# Shaping an antibody Fv against a TRASH domain protein

The starting design was an antibody Fv modelled against a TRASH domain-containing protein from Acidobacteriota, with loops from both VH and VL gathered around a cysteine-bearing patch.

Target sequence, possibly one domain of the protein: MLHAALLTLAVLAAPAAPKAKPATNTLDPVCKMKVEPKWASVTVRGQEYKVCSKHCATSMEKNPDKYLNQDGSVKAEKK

Starting design: VH: EVQLVESGGGLVQPGGSLRLSCAASGLTISDNWMSWVRQAPGKGLEWVSVFYHDGGTHNADSVKGRFTISRDNSKNTLYLQMNSLRAEDTAVYYCARDQGPYGMDVWGQGTTVTVSS VL: DIQMTQSPSSLSASVGDRVTITCRASQSVGERLNWYQQKPGKAPKLLIYAASRLQSGVPSRFSGSGSGTDFTLTISSLQPEDFAIYYCQESNFDTDPRTFGPGTKVDIK

Computed backbone of the complex, before any changes:
């Protein structure tokens, strides 16, 4: 299923599992672009994250620990 | 000042190979999505390939299996390896910073590839 | 794949005219539609992104509108430096290919 399935509210309607927490991130965890309100989300470990594209959604699913701290916060950009 | 400079274009026979380079200054290619876009003589723009900042890539169907996008972060340089070239690959090739949903906001001036007998 | 069309394919206009160029996508792209200007022998230049947002450094006579499948670029008062080819381009969330429209040439009358 595309992460867009989560984008179309399937998470809210389909499963008996606890509803994922709404996104609070201000930057896309992968590309670090500033989040727009209309962007779709990907769910990782019960938390939604707004992402700019299918590429970023897929990267979050494949390797979430590359982009997220253990507490689910988005890793700071290293300079 | 942000600048992208392409090089490596030239005349090549069908079936041949070329490697294009795009040297960046004022931006770090490993922090950005980078794309190649081409334009055949008298024709419109065609997206060719993207290198995502995190290492993923994607090619247009028209070049899949023949072209390979790559980068060397230590040289701040993007590459396009073009193999099995065809007459229809004749174009000016641009590299661009790709902002995903927000378009391509920095472009080089292009390098010309001519595939002819 | 998304097919993009532009109308008209070319037009002639006088300095000071209001110019409107349209772009149509074969399926909805939301607001993920960008506009570029290209002058002869030069690289494209981003004018409008996300359907209606003006890129930094672009004159305010340029504006964009639309969502879904139908989009418009408007030049409110054409200037001599605006004679160029204009391309629309989609960057839809679900597609990796970034499809450009075929272009609209704007010439001086």
């Amino acid at each position: 299923m595309l992460h867009a399935a989560l984008l179309t509210l399937a998470v809210l309607a389909a499963p008996a599992a606890p509803k994922a927490k709404p996104a609070t991130n201000t930057l896309d965890p992968v590309c670090k672009m500033k989040v727009e309100p209309k962007w779709a989300s990907v769910t990782v470990r019960g938390q939604e994250y707004k992402v700019c594209s299918k590429h970023c959604a897929t990267s979050m699913e494949k390797n979430p620990d590359k982009y997220l701290n253990q507490d689910g916060s988005v890793k700071a950009e290293k300079k | 000042e942000v600048q992208l400079v392409e090089s490596g274009g030239g005349l090549v026979q069908p079936g041949g190979s070329l490697r294009l380079s795009c040297a960046a200054s004022g931006l770090t290619i490993s922090d950005n999505w980078m794309s190649w876009v081409r334009q055949a003589p008298g024709k419109g723009l065609e997206w060719v390939s993207v290198f995502y900042h995190d290492g993923g890539t994607h090619n247009a169907d028209s070049v899949k299996g023949r072209f390979t996008i790559s980068r060397d972060n230590s040289k701040n340089t993007l590459y396009l390896q073009m193999n099995s070239l065809r007459a229809e690959d004749t174009a000016v090739y641009y590299c661009a910073r790709d902002q995903g949903p927000y378009g391509m906001d920095v472009w080089g001036q292009g390098t010309t590839v001519t595939v002819s007998s | 794949d998304i097919q993009m069309t532009q109308s008209p394919s070319s037009l002639s206009a006088s300095v000071g005219d209001r110019v409107t160029i349209t772009c149509r996508a074969s399926q909805s792209v939301g607001e993920r539609l960008n506009w570029y200007q290209q002058k002869p022998g030069k690289a494209p230049k981003l004018l409008i992104y996300a359907a209606s947002r003006l890129q930094s450094g672009v004159p305010s006579r340029f504006s964009g509108s639309g969502s879904g499948t139908d989009f418009t670029l408007t030049i409110s008062s054409l200037q001599p430096e605006d004679f160029a080819i204009y391309y629309c381009q989609e960057s839809n969330f679900d597609t990796d290919p970034r499809t450009f429209g075929p272009g609209t040439k704007v010439d001086i009358k």

Residues are numbered sequentially along each chain, and those without a VH or VL label belong to the target. All structures, and every verdict on whether a swap helped or hurt binding, came from computation rather than measurement.

At the centre, VH W33 lay against C31, C52 and C56, while VH P101 also met C52. VH Y52 rested on H55, VH H53 covered V30 and C31, and VH D54 hydrogen-bonded to H55, S59 and Y67. VH Y102 reached E36 and W39, and VH D31 sat near the like-charged E77.

VL F93 lay across A40 and the stretch from V51 to K54, and VL R32 hydrogen-bonded to the C52 backbone. Salt bridges joined VL E31 to K38 and VL R53 to E36.

## 1. VH Q99L

The swap VH Q99L, in CDR-H3, was predicted to be advantageous. Leucine only grazed M33, as glutamine had, but VH P101 and VH Y102 now packed against that methionine. The benefit may therefore have been indirect, with a nonpolar residue settling the loop beside a nonpolar target side chain. This mutant became the working design.

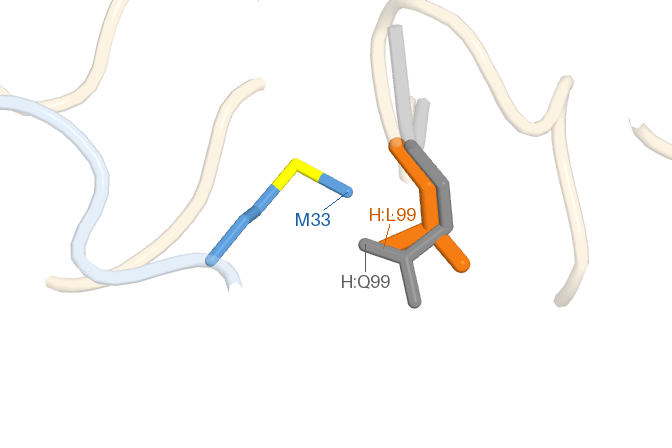
VH Q99L beside M33, with the old side chain in gray, the new one in orange and the target in blue. Dashes in these pictures mark polar contacts in a single prediction; a bond that most other predictions lack is treated as absent in the text.

## 2. VH Y52F, H53N and Y102W with VL V29I

Combining VH Y52F, VH H53N, VH Y102W and VL V29I improved predicted binding. In CDR-H2, VH F52 stayed on H55, and VH N53 kept the histidine's hydrogen bond to the V30 backbone while giving up its packing. Neighbouring VH D54 gained contact with V30 and a backbone hydrogen bond to K66, perhaps because asparagine left more room.

VH W102 lost the tyrosine's hydrogen bond to E36, but its larger ring covered W39 as well as M33 and E36. VL I29 made no lasting contact. No single swap could be credited, and all four entered the working design.

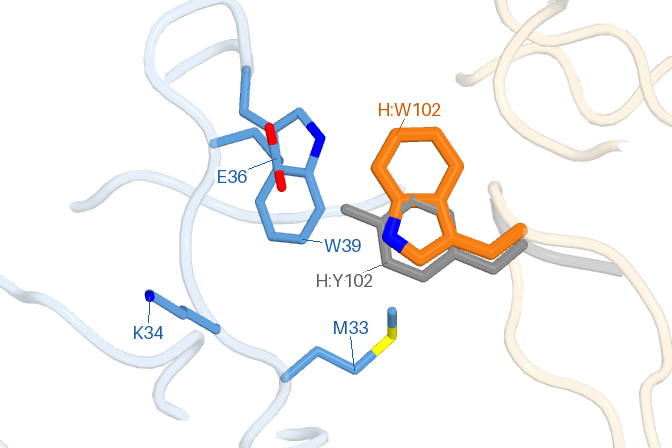
VH Y102W with target residues M33, K34, E36 and W39.

## 3. VH F52Y with VL G30D

Predicted binding was reduced by VH F52Y together with VL G30D. The restored tyrosine still lay on H55, and VL position 30, in CDR-L1, remained off the target. VH P101 gained W39, but VH D54 lost its hydrogen bonds to K66 and Y67. The added hydroxyl may have disturbed CDR-H2, although a cost from replacing the glycine could not be excluded. Neither swap was kept.

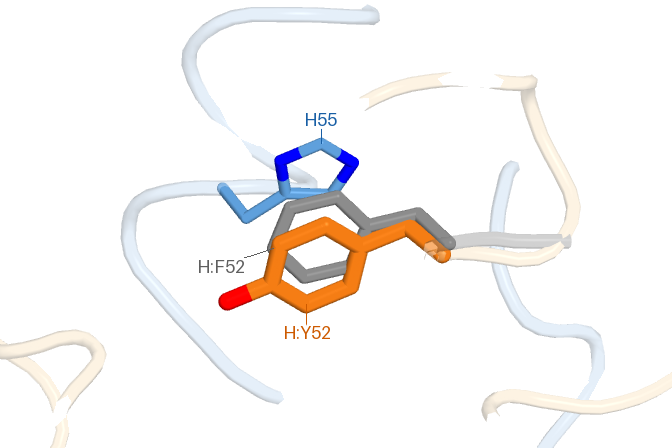
VH F52Y next to target H55.

## 4. VH F52H and D54E

The pair VH F52H and VH D54E was predicted to be severely damaging and was discarded. The mutant could not be placed reliably, so its contacts were unknown. Both original residues had touched H55, and the aspartate had supplied a hydrogen-bond network. Glutamate keeps the charge but is one methylene longer, which might misalign those bonds, while histidine is a smaller, more polar ring than phenylalanine.

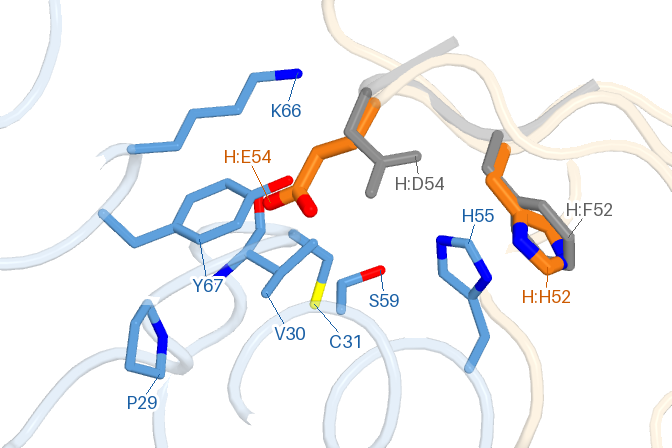
VH D54E and VH F52H, overlaid on the earlier design's pose, near V30, H55, S59, K66 and Y67.

## 5. VH D31V with VL E31G

With VH D31V and VL E31G, predicted binding was reduced. In CDR-H1, VH D31 had no stable contact by this stage, and valine merely brushed K78. Glycine in CDR-L1 removed the salt bridge from VL E31 to K38. That lost charge pair was a plausible cause, though the swaps were not separated. The working design stood.

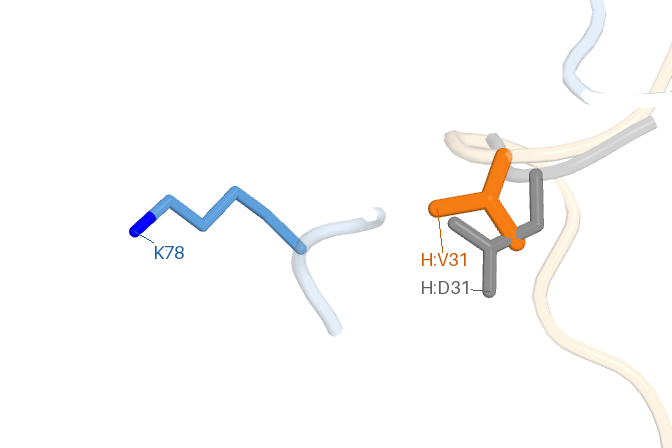
VH D31V and target K78.

## 6. VH F52Y with VL F93Y, D94W and T95S

A mutant carrying VH F52Y, VL F93Y, VL D94W and VL T95S had greatly reduced predicted binding and was dropped. In CDR-L3, VL Y93 retained the main-chain hydrogen bond to K54 but lost V51. VL W94 packed against K54, which the aspartate had only skimmed. VL position 95 stayed out of contact, and VH Y52 stayed on H55. These modest changes did not readily explain so large a loss.

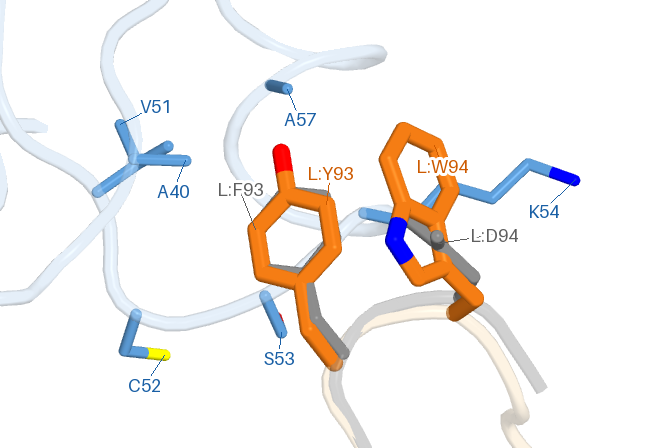
VL F93Y and VL D94W with A40, V51 to K54, and A57.

## 7. VL D94W

On its own, VL D94W was predicted to be damaging. Where aspartate had scarcely reached K54, tryptophan spread over A40, V51, S53, K54 and A57. However, VL F93 lost A40, V51 and C52. The adjacent rings appeared to compete for one surface, so that new packing came at the expense of old. The working design kept its aspartate.

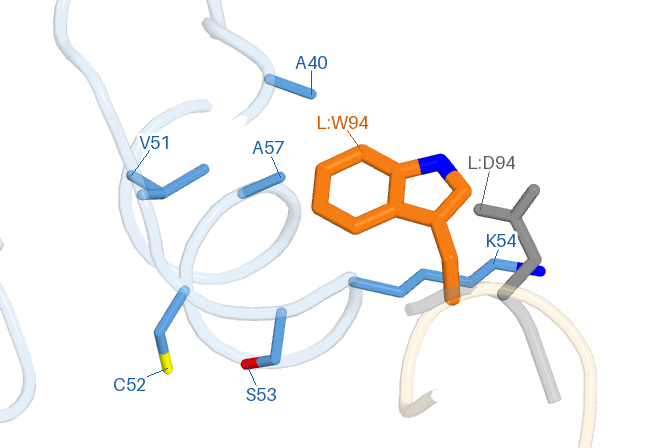
VL D94W beside A40, V51 to K54, and A57.

## 8. VH F52L with VL R32N, R53K and F93L

Together, VH F52L, VL R32N, VL R53K and VL F93L sharply reduced predicted binding, and none was retained. No dependable pose emerged. The swaps removed the rings lying on H55 and on V51 to K54, and replaced the arginines that reached C52 and E36. Loss of flat surface and loss of reach could both have contributed.

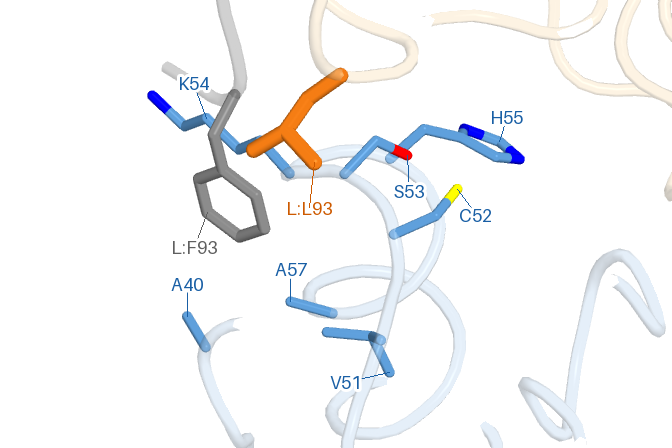
VL F93L, superimposed on the earlier design's pose, with A40, V51 to H55, and A57.

## 9. VH W33F and G56D with VL G30N and R32N

The set VH W33F, VH G56D, VL G30N and VL R32N was predicted to be highly damaging. Its position on the target was uncertain. Previously, VH W33 had covered C31, C52, H55 and C56, and VL R32 had bonded to the C52 backbone, roles that smaller residues might fill poorly. Neither glycine had made steady contact, though either could have supported loop shape. The working design was left as it was.

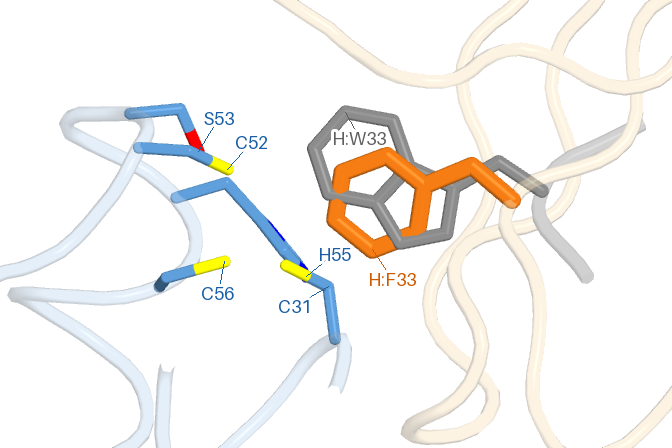
VH W33F with C31, C52, S53, H55 and C56.

## 10. VH D31L, F52V and D54S with VL F93R

Predicted binding was greatly reduced by VH D31L, VH F52V, VH D54S and VL F93R, which were all set aside. Without a trustworthy pose, only the former contacts offered clues. Serine probably could not reproduce the carboxylate's bonds to H55, S59 and Y67, and valine offered H55 no ring. Arginine would have brought positive charge to a partly nonpolar patch beside K54.

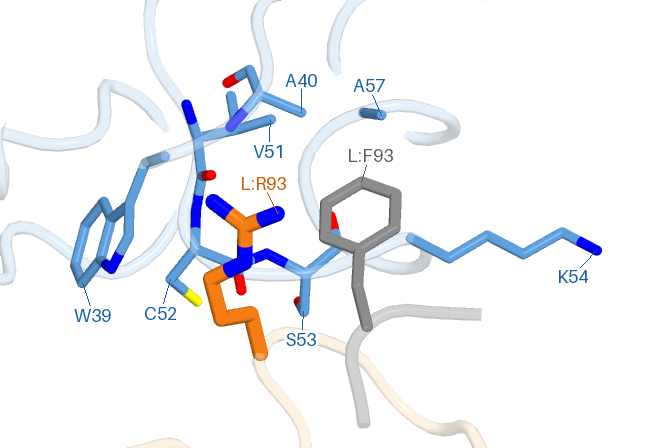
VL F93R, placed on the earlier design's pose, near W39, A40, V51 to K54, and A57.

## 11. VH W33F with VL D94E

Pairing VH W33F with VL D94E was predicted to be strongly damaging. Phenylalanine in CDR-H1 held C31 and C56 but no longer reached C52 or H55, and VH D54 lost V30. VL E94 only grazed K54, like the aspartate before it. The smaller central ring seemed the likelier cause, although it was never tested alone. Both swaps were rejected.

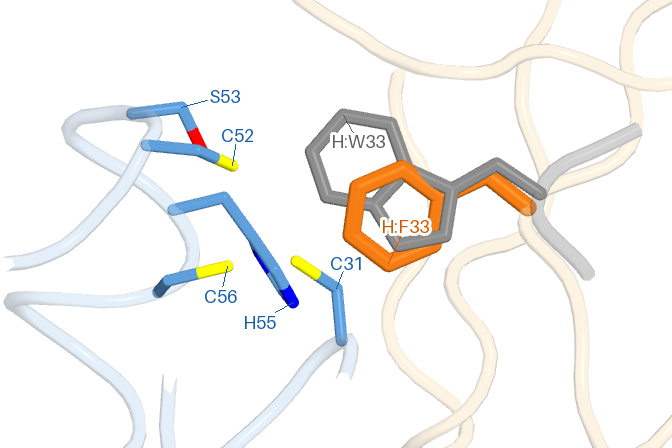
VH W33F among target residues C31, C52, S53, H55 and C56.

## 12. VL R53K and D94W

The swaps VL R53K and VL D94W left predicted binding much reduced and were not adopted. Lysine in CDR-L2 preserved the salt bridge to E36, and VL W94 covered A40 and V51 to K54. Meanwhile VL F93 lost A40, VH P101 lost M33, and VH D54 lost its bond to K66. The penalty exceeded that of VL D94W alone, suggesting that lysine's charge was not a full substitute for arginine.

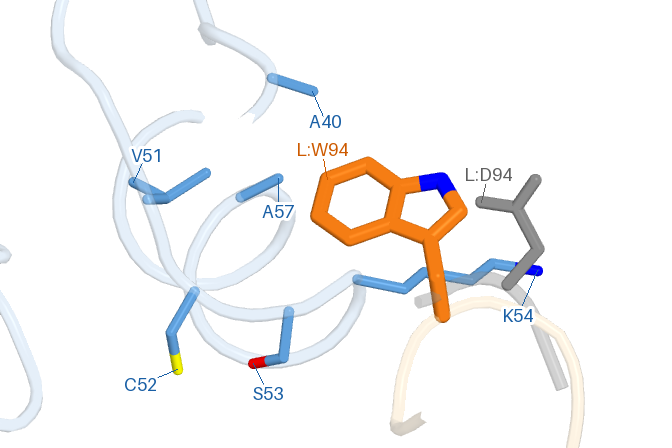
VL D94W with target residues A40, V51 to K54, and A57.

## 13. VH F52L with VL F93L

Two leucine swaps, VH F52L and VL F93L, were predicted to be very damaging. As with mutant 8, no reliable placement was found, although here both arginines were intact. Hydrophobicity alone thus seemed insufficient, and at least one of these positions probably needed a flat ring against the target. The working design kept both phenylalanines.

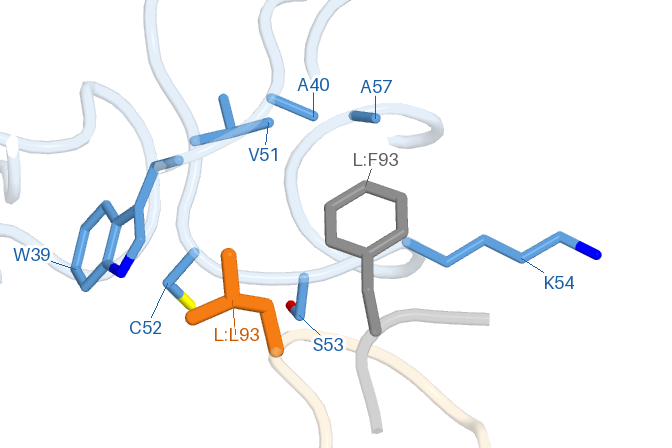
VL F93L, mapped onto the earlier design's pose, beside W39, A40, V51 to K54, and A57.

## 14. VH N53S and L99I with VL R32Y and D94A

Introducing VH N53S, VH L99I, VL R32Y and VL D94A heavily reduced predicted binding, and the mutant was abandoned. Its pose was unresolved. VH N53 and VL R32 had bonded to the backbones of V30 and C52, respectively, whereas the other two residues had made only glancing contact. Such bonds depend on side-chain length and direction, so their disruption was one possible explanation.

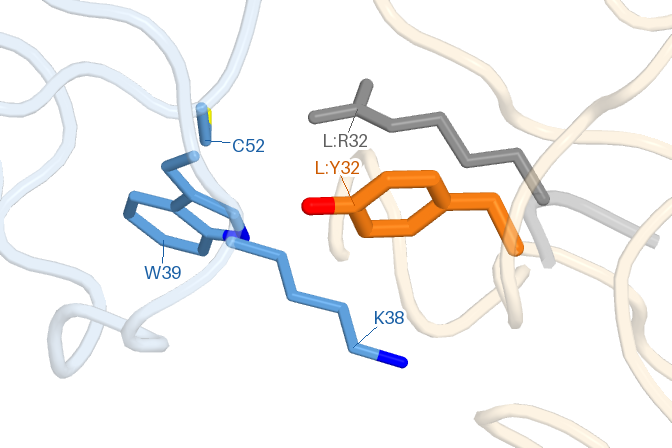
VL R32Y with K38, W39 and C52.

## 15. VH N53M

The single swap VH N53M was predicted to be severely damaging. Methionine packed against C31 but gave up the hydrogen bond to the V30 backbone. VH D54 also lost its bond to K66, while VH P101 gained W39. Added nonpolar contact apparently could not replace a well-placed polar group, and asparagine was retained.

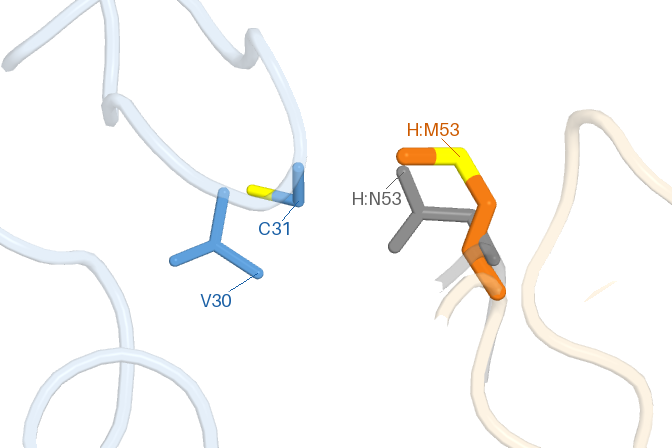
VH N53M next to V30 and C31.

## 16. VL F93W and D94W

With VL F93W and VL D94W, predicted binding was improved. VL W93 kept the main-chain bond to K54 but confined its packing to S53, while VL W94 took over A40, V51 to K54, and A57. Elsewhere, VH W33 gained M33 and lost C56, and VH P101 lost M33.

Because VL D94W had been predicted to be damaging beside phenylalanine, its value evidently depended on its neighbour. The two tryptophans may have shared the surface more comfortably, though VL F93W was never tried alone. Both joined the working design.

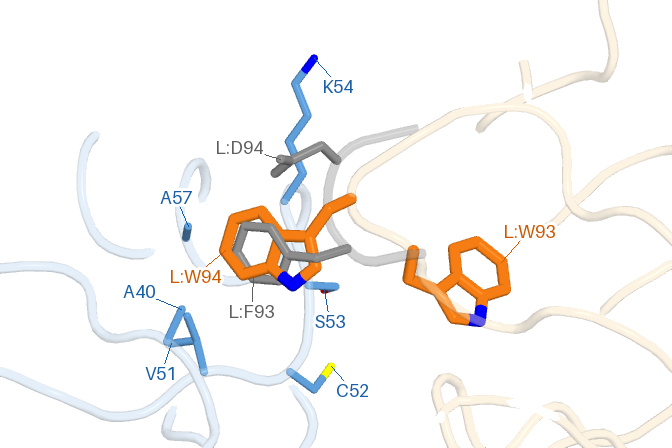
VL F93W and VL D94W with A40, V51 to K54, and A57.

## What the predictions favored

Mutant 16 was the best design overall, with predicted binding greatly improved over the start and a confidently modelled interface. It carried VH Y52F, H53N, Q99L and Y102W, together with VL V29I, F93W and D94W.

Final design: VH: EVQLVESGGGLVQPGGSLRLSCAASGLTISDNWMSWVRQAPGKGLEWVSVFFNDGGTHNADSVKGRFTISRDNSKNTLYLQMNSLRAEDTAVYYCARDLGPWGMDVWGQGTTVTVSS VL: DIQMTQSPSSLSASVGDRVTITCRASQSIGERLNWYQQKPGKAPKLLIYAASRLQSGVPSRFSGSGSGTDFTLTISSLQPEDFAIYYCQESNWWTDPRTFGPGTKVDIK

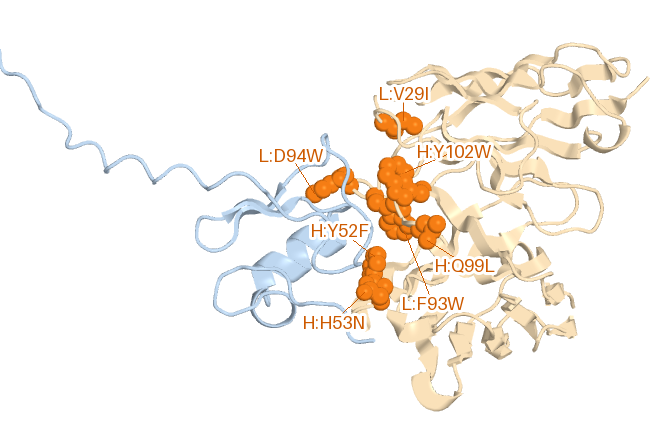
The final complex, with the target in pale blue, the binder in pale orange and side chains that differ from the start as orange spheres.

The predictions favored broad aromatic surfaces: VH W33 on C31, M33 and C52, VH F52 on H55, VH W102 on E36 and W39, and paired tryptophans at VL 93 and 94 along V51 to K54. Leucine was preferred to glutamine at VH 99, near M33.

Around these rings, they favored polar groups of the appropriate length. VH N53 and VL R32 bonded to the target backbone, VH D54 engaged H55, S59 and Y67, and VL R53 paired with E36. The acid at VL 31 also seemed worth keeping.

The clearest swaps to avoid were methionine at VH 53 and tryptophan at VL 94 beside an unchanged VL F93. Evidence from combined swaps also argued against shrinking the interface rings, or assuming that a residue of the same charge would serve equally well.